# Exploring a minibinder for a DUF2071 domain-containing protein

The target was a DUF2071 domain-containing protein from Candidatus Poseidoniales.

Target sequence: MSRFKIEQWSEICPFFISFFSTIKGEVVQDENQISFSSHPDSVDTSIQLFRDGTFGATMPLHGIESKVAEVHFQTELHCITFTGEKIQYTYRIPPQLIPHGGI

Starting binder: GMTAEELLEKVEGLVKKYKELVKIAKGEVLEVAKQMLSGYKRYRNKIVKALKTGDEKKLKKYIRWYEDNKDNTVDFNLN

In silico complex, binder last:
């Protein structure tokens, strides 16, 4: 129960919150979006997912905005895979943000 | 560990990869490829600037960025 179609928005949001609950940063949820952002004095990263499947991610090496149909949370690996028709993006939490596991 | 010159070589490889993809891609793949290219160019430019100014603190940071984030990847279905 860690792989969701975007239409399962009511299941995605609680899981997103739980996934990031131990990660250094802030989760913000509004009616049509949910997002995570690192604190200003740490490694700069964010991920934002909209109810319509639009997503964006900011990482130190790159940034990406696209549209996806499926979200796969891999809590043990600290990563989320976003899958659209032609693209698949893997968001991996920078180790510095993971308590006790940021080796 | 990795040297700043090795880092620059790896990032130049990424820039080349996405420059080539932009030449042949269409639609969603092209839009994403352009974004990835822009990001890697910006990162390459930061590395070049730090090398030019001898900023060892930034060079160590940029090496760590690469090591920690090289697996944040996009895969394309071109078929």
């Amino acid at each position: 129960m860690s792989r969701f179609k975007i239409e399962q928005w009511s299941e995605i949001c609680p899981f997103f919150i739980s996934f990031f609950s131990t990660i250094k940063g802030e989760v913000v949820q509004d009616e049509n979006q949910i997002s995570f952002s690192s604190h200003p004095d740490s490694v700069d990263t964010s991920i934002q997912l909209f109810r319509d499947g639009t997503f964006g991610a900011t990482m130190p090496l790159h940034g990406i905005e696209s549209k996806v149909a499926e979200v796969h949370f891999q809590t043990e690996l600290h990563c989320i895979t976003f899958t659209g028709e032609k693209i698949q993006y893997t968001y991996r939490i920078p180790p510095q943000l993971i308590p006790h596991g940021g080796i | 560990g990795m040297t700043a010159e090795e880092l620059l070589e790896k990032v130049e490889g990424l820039v080349k990869k996405y420059k080539e993809l932009v030449k042949i891609a269409k639609g969603e793949v092209l839009e994403v490829a352009k974004q990835m290219l822009s990001g890697y160019k910006r990162y390459r430019n930061k590395i070049v600037k730090a090398l030019k100014t001898g900023d060892e603190k930034k060079l160590k940071k940029y090496i760590r960025w690469y090591e920690d984030n090289k697996d944040n990847t996009v895969d394309f279905n071109l078929n």

All structures here were modeled, and every effect on binding is a prediction drawn from them, not a measurement.

## 1. Val29Leu + Asp75Glu + Asn79Ser

The binder was altered by Val29Leu + Asp75Glu + Asn79Ser, which greatly loosened its predicted grip. On the binder's second helix, Leu29 still rested against target Lys86, and on its strand, Glu75 kept the backbone pairing with target Gln88. Ser79, at the tail, lost a backbone hydrogen bond to Lys86, but no single replacement could be blamed.

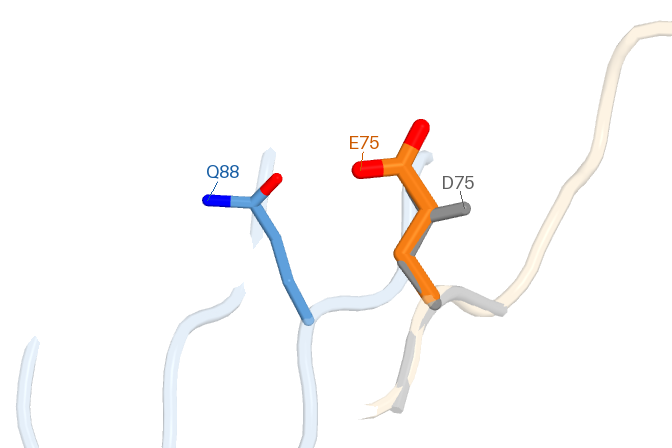
Asp75Glu beside target Gln88, with the old side chain gray, the new one orange and the target blue. Dashes in these pictures mark polar contacts in a single prediction; the text counts only contacts that most of the models share.

## 2. Val32Ile + Thr73Ile

The computed effect of Val32Ile + Thr73Ile was strongly detrimental. Binder Ile73 preserved the strand's backbone bond to target Thr90, and Ile32 reached beyond target Ile64 to Ser66 and Ile87. However, its helix neighbors Glu28 and Gln35 lost packing, so the extra bulk may have displaced existing contacts.

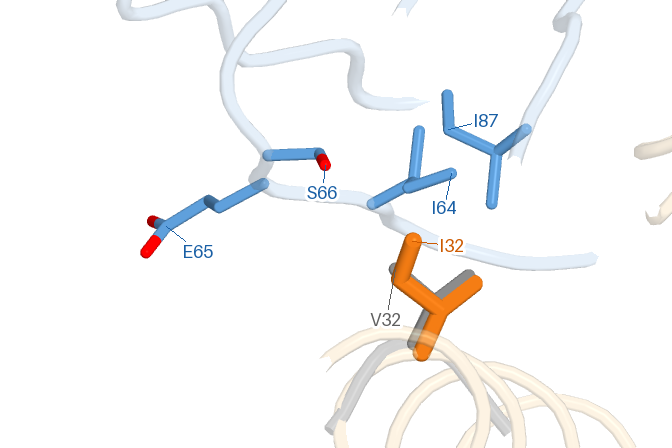
Val32Ile near target Ile64, Glu65, Ser66 and Ile87.

## 3. Asn72Lys + Asn79Leu

Introducing Asn72Lys + Asn79Leu sharply lowered predicted binding. Just before the binder's strand, Asn72 had touched target Met59 and Arg92 and hydrogen-bonded to the latter's backbone. Lysine kept only the Arg92 packing, placing like charges together. Binder Tyr40 also let go of target His62. Leu79's new packing along target residues 86 to 88 apparently could not compensate.

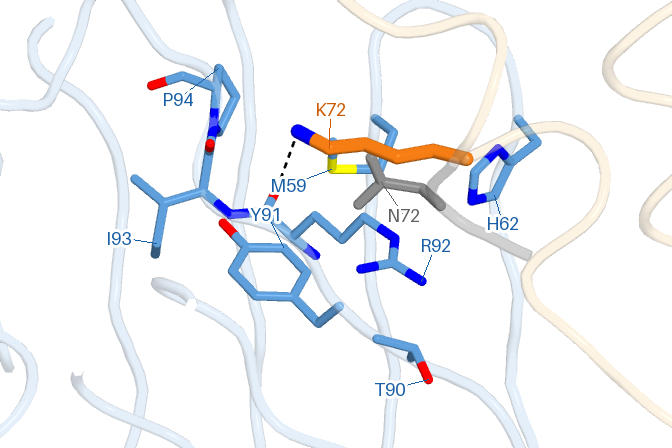
Asn72Lys among target Met59, His62 and Arg92.

## 4. Val29Glu + Phe76Glu

The Val29Glu + Phe76Glu mutant's modeled affinity was far below the parent's. Binder Phe76 had lain against target Ile87, which the new glutamate only grazed. Although Glu29 added a contact there, a carboxylate was probably a poor substitute for an aromatic ring beside that hydrophobic residue.

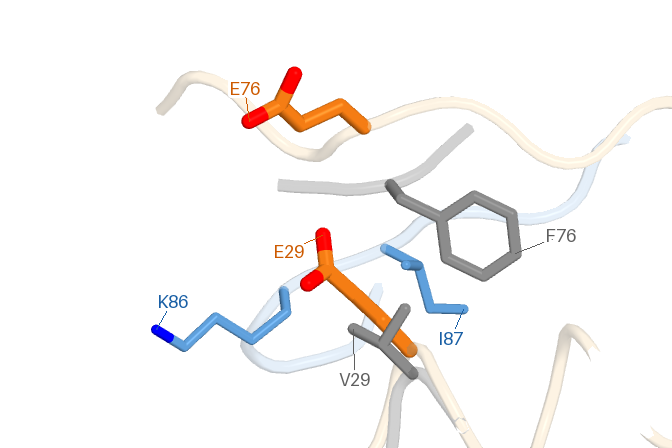
Val29Glu + Phe76Glu beside target Lys86 and Ile87.

## 5. Tyr40Leu

Under Tyr40Leu, predicted affinity went down steeply. From the binder's second helix, the tyrosine had covered target Leu61 and His62 and hydrogen-bonded to the histidine. Leucine, shorter and without a hydroxyl, hardly reached Leu61. Hydrophobicity alone seemed insufficient here.

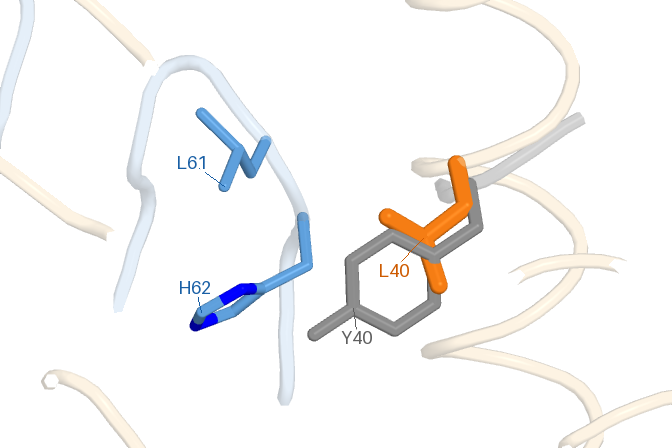
Tyr40Leu opposite target Leu61 and His62.

## 6. Gln35Tyr

With Gln35Tyr, the binder's modeled grip loosened. The glutamine had lain along target Ile64 and Glu65 and hydrogen-bonded to the Glu65 backbone. Tyrosine lost that bond but kept the packing and added target Gly63. The rigid ring may have fitted this strand less comfortably than a flexible side chain.

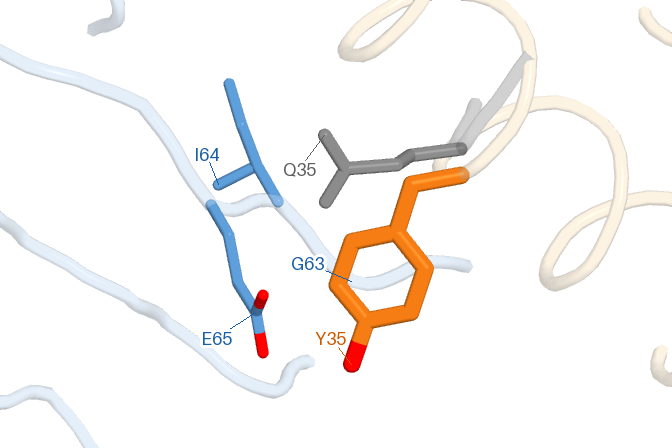
Gln35Tyr along target Gly63, Ile64 and Glu65.

## 7. Asn69Asp

The predicted effect of Asn69Asp was favorable. On the binder's third helix, asparagine had simply rested against target Pro60 and Leu61. Aspartate hydrogen-bonded to the Leu61 backbone and to His62, while binder Trp65 and Tyr66 also gained contact with Leu61. A carboxylate accepts hydrogen bonds well, which likely suited this target loop. This mutant became the parent.

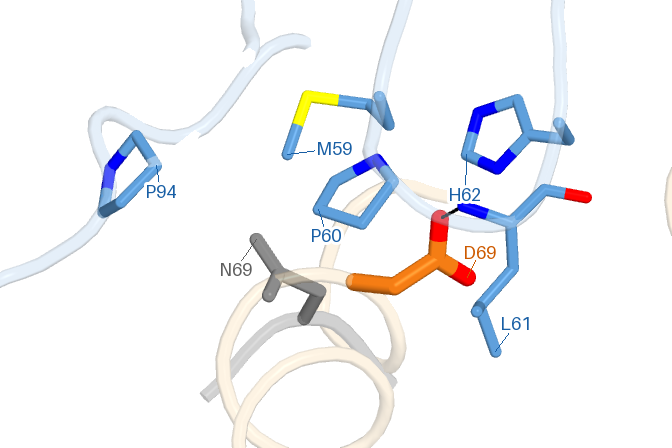
Asn69Asp near target Pro60, Leu61 and His62.

## 8. Met36Ala

Introducing Met36Ala greatly lowered computed binding. Methionine had stretched from the binder's second helix to target His62, whereas alanine only brushed target Gly63. Removing the long side chain probably left a gap at the interface.

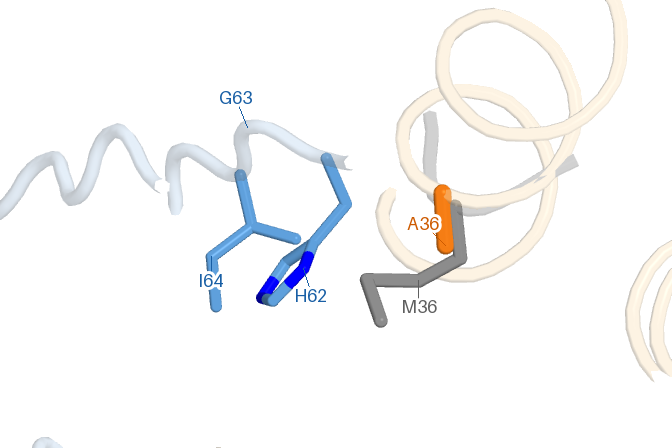
Met36Ala opposite target His62, Gly63 and Ile64.

## 9. Tyr43Phe + Asp75Ile

The Tyr43Phe + Asp75Ile mutant appeared to have higher predicted affinity than the parent. Binder Phe43 still sat against target Leu61, and Ile75 kept the backbone pairing with target Gln88, so these contacts did not explain the gain. Beta-branched isoleucine favors strands more than aspartate does and may have steadied the binder's edge. Both replacements were carried forward.

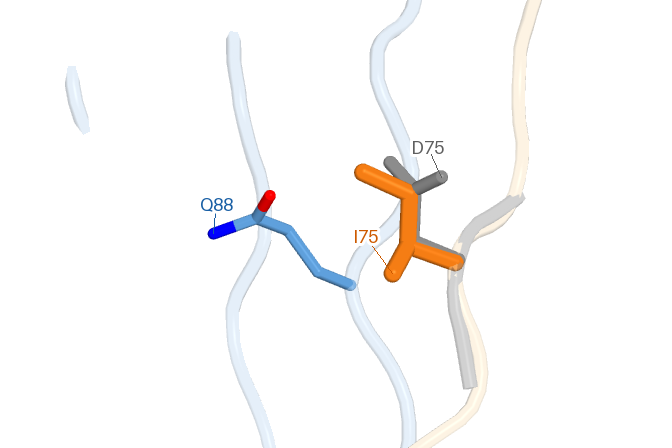
Asp75Ile beside target Gln88.

## 10. Asp69Asn + Ile75Thr

Under Asp69Asn + Ile75Thr, modeled affinity dropped a long way. Restoring the binder's asparagine removed that position's hydrogen bonds to target Leu61 and His62, while Thr75 stayed paired with target Gln88. This agreed with the earlier preference for aspartate over asparagine, though threonine may have contributed.

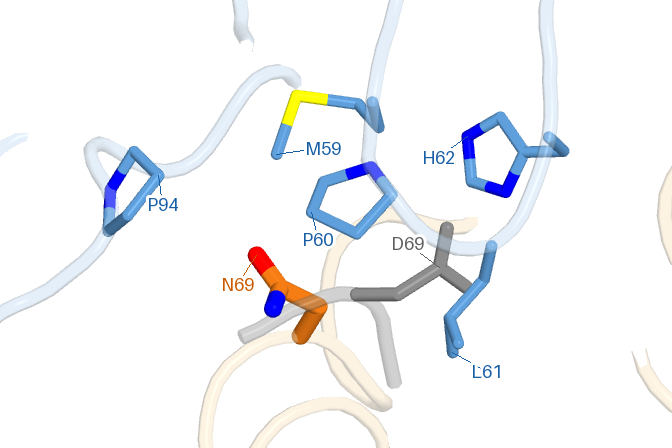
Asp69Asn near target Pro60, Leu61 and His62.

## 11. Glu28Gln + Gln35Arg + Val74Gln

The binder was altered by Glu28Gln + Gln35Arg + Val74Gln, and its predicted hold weakened greatly. It also adopted a different pose. Binder Gln28 left target Ile87 for Phe50 and Thr54, and Arg35 hydrogen-bonded to target Phe36's backbone, Ser37 and Ser46. Binder Gln74 still touched target Tyr89. With the whole interface shifted, individual effects could not be separated.

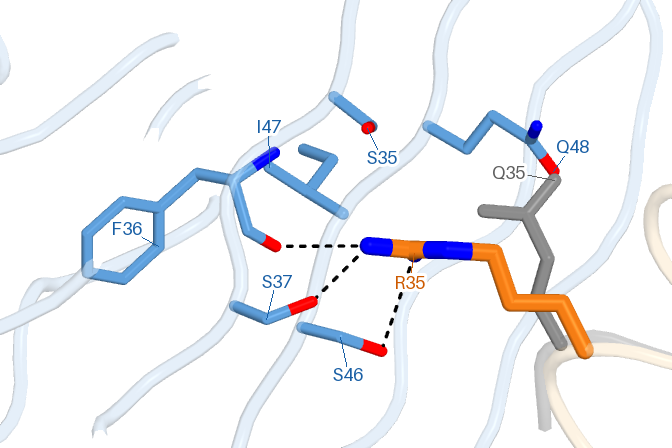
Gln35Arg near target Phe36, Ser37, Ser46 and Gln48, with the old binder laid onto the new pose.

## 12. Trp65Asp + Asp69Ser + Thr73Val

The computed effect of Trp65Asp + Asp69Ser + Thr73Val was roughly neutral. Binder Asp65 kept tryptophan's contact with target Pro60, and Val73 stayed paired with target Thr90. Ser69 gave up aspartate's hydrogen bonds, but binder Tyr40 gained a backbone bond to target Leu61. Gains and losses may have canceled, and the parent was retained.

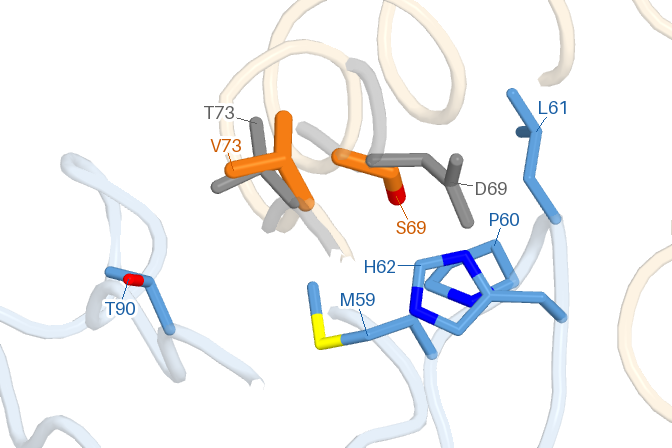
Asp69Ser + Thr73Val with target Met59, Leu61, His62 and Thr90.

## 13. Trp65Asp + Asp68Asn + Val74Leu

Introducing Trp65Asp + Asp68Asn + Val74Leu raised predicted binding. On the binder's strand, Leu74 touched target Ile64 as well as Tyr89, plausibly filling a hydrophobic space better than valine. Binder Asp65 remained against target Pro60, and Asn68 kept a hydrogen bond to target Gln96 while shedding other packing. Binder Asp69 lost its bonds to the target backbone, but Tyr40 gained one. Credit could not be divided, and all three replacements entered the parent.

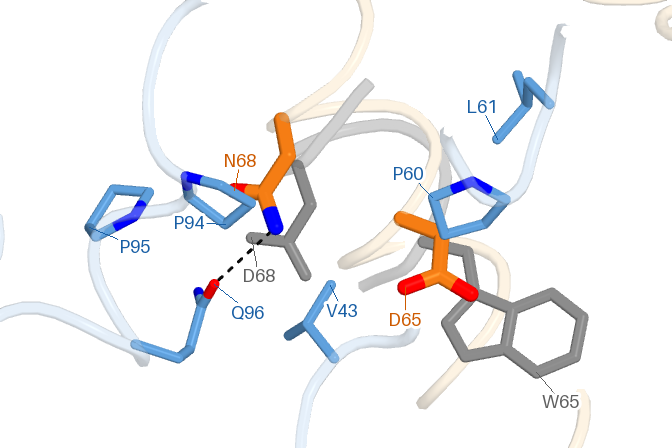
Asp68Asn + Trp65Asp near target Val43, Pro60, Pro94 and Gln96.

## 14. Gln35Leu

The Gln35Leu mutant's modeled affinity seemed about equal to the parent's. Leucine kept the packing on target Ile64 and Glu65 without the hydrogen bond. That suggested the bond was dispensable, and that tyrosine's earlier cost came from its shape. The parent kept glutamine.

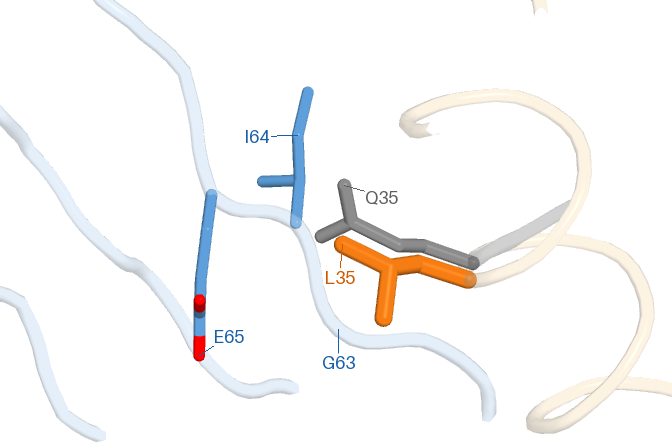
Gln35Leu along target Gly63, Ile64 and Glu65.

## 15. Phe43Asp + Ile75Leu

Under Phe43Asp + Ile75Leu, expected affinity went down. Binder Phe43 had covered target Pro60 and Leu61, but aspartate reached only Leu61, putting a charge beside a nonpolar surface. Leu75 maintained the pairing with target Gln88, though leucine favors strands less than isoleucine. Either replacement could have mattered.

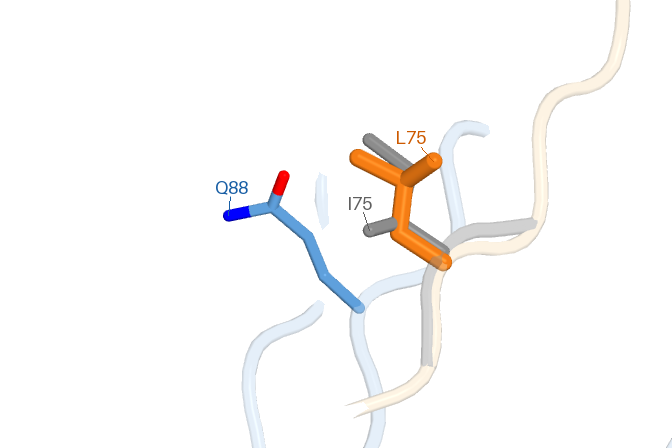
Ile75Leu beside target Gln88.

## 16. Gln35Asn + Asp69Ser

With Gln35Asn + Asp69Ser, the binder's predicted grip slackened greatly. Asn35 fell short of target Ile64 and Glu65, and Ser69 lost the hydrogen bond to target His62. Serine had been tolerated in another combination, so the lost reach at binder position 35 was a plausible cause, though it was not isolated.

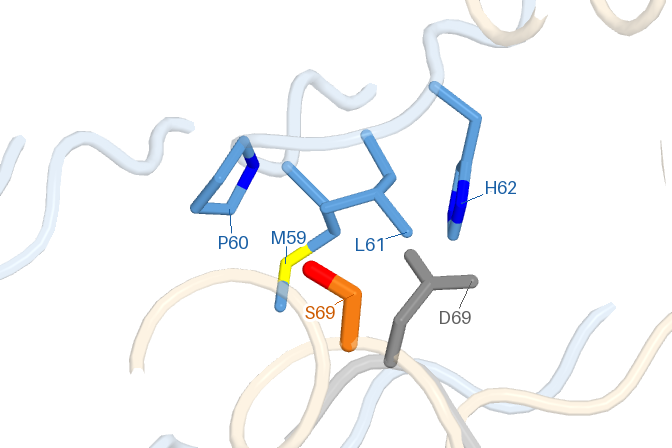
Asp69Ser near target Pro60, Leu61 and His62.

## What this target wants from a binder

The best design was mutant 13, carrying Tyr43Phe + Trp65Asp + Asp68Asn + Asn69Asp + Val74Leu + Asp75Ile. Its predicted binding was far better than the starting binder's, and its interface was modeled with confidence.

Final binder: GMTAEELLEKVEGLVKKYKELVKIAKGEVLEVAKQMLSGYKRFRNKIVKALKTGDEKKLKKYIRDYENDKDNTLIFNLN

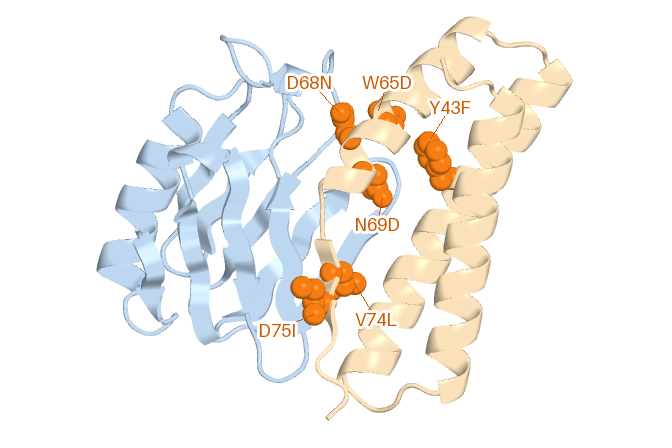
The final complex, with the target pale blue, the binder pale orange and side chains that differ from the start as orange spheres.

The predictions favored surrounding the target's Pro60, Leu61 and His62. Single replacements gave the clearest evidence: the binder did better with long Met36 than alanine, aromatic Tyr40 than leucine, and Asp69 than asparagine. Binder position 35 needed to reach target Ile64 and Glu65, with glutamine or leucine preferred over bulky tyrosine.

The other anchor was backbone pairing of binder residues 73, 75 and 77 with target Thr90, Gln88 and Lys86. Combined replacements tentatively favored isoleucine at binder position 75, leucine at 74 against target Ile64 and Tyr89, and phenylalanine at 43 and 76, with Val32 and Asn72 left in place.

The models argued against shortening the side chains that reached the target's loop and adjoining strand. Less certainly, they also discouraged acids at binder positions 43 and 76, lysine at 72 and extra bulk at 32.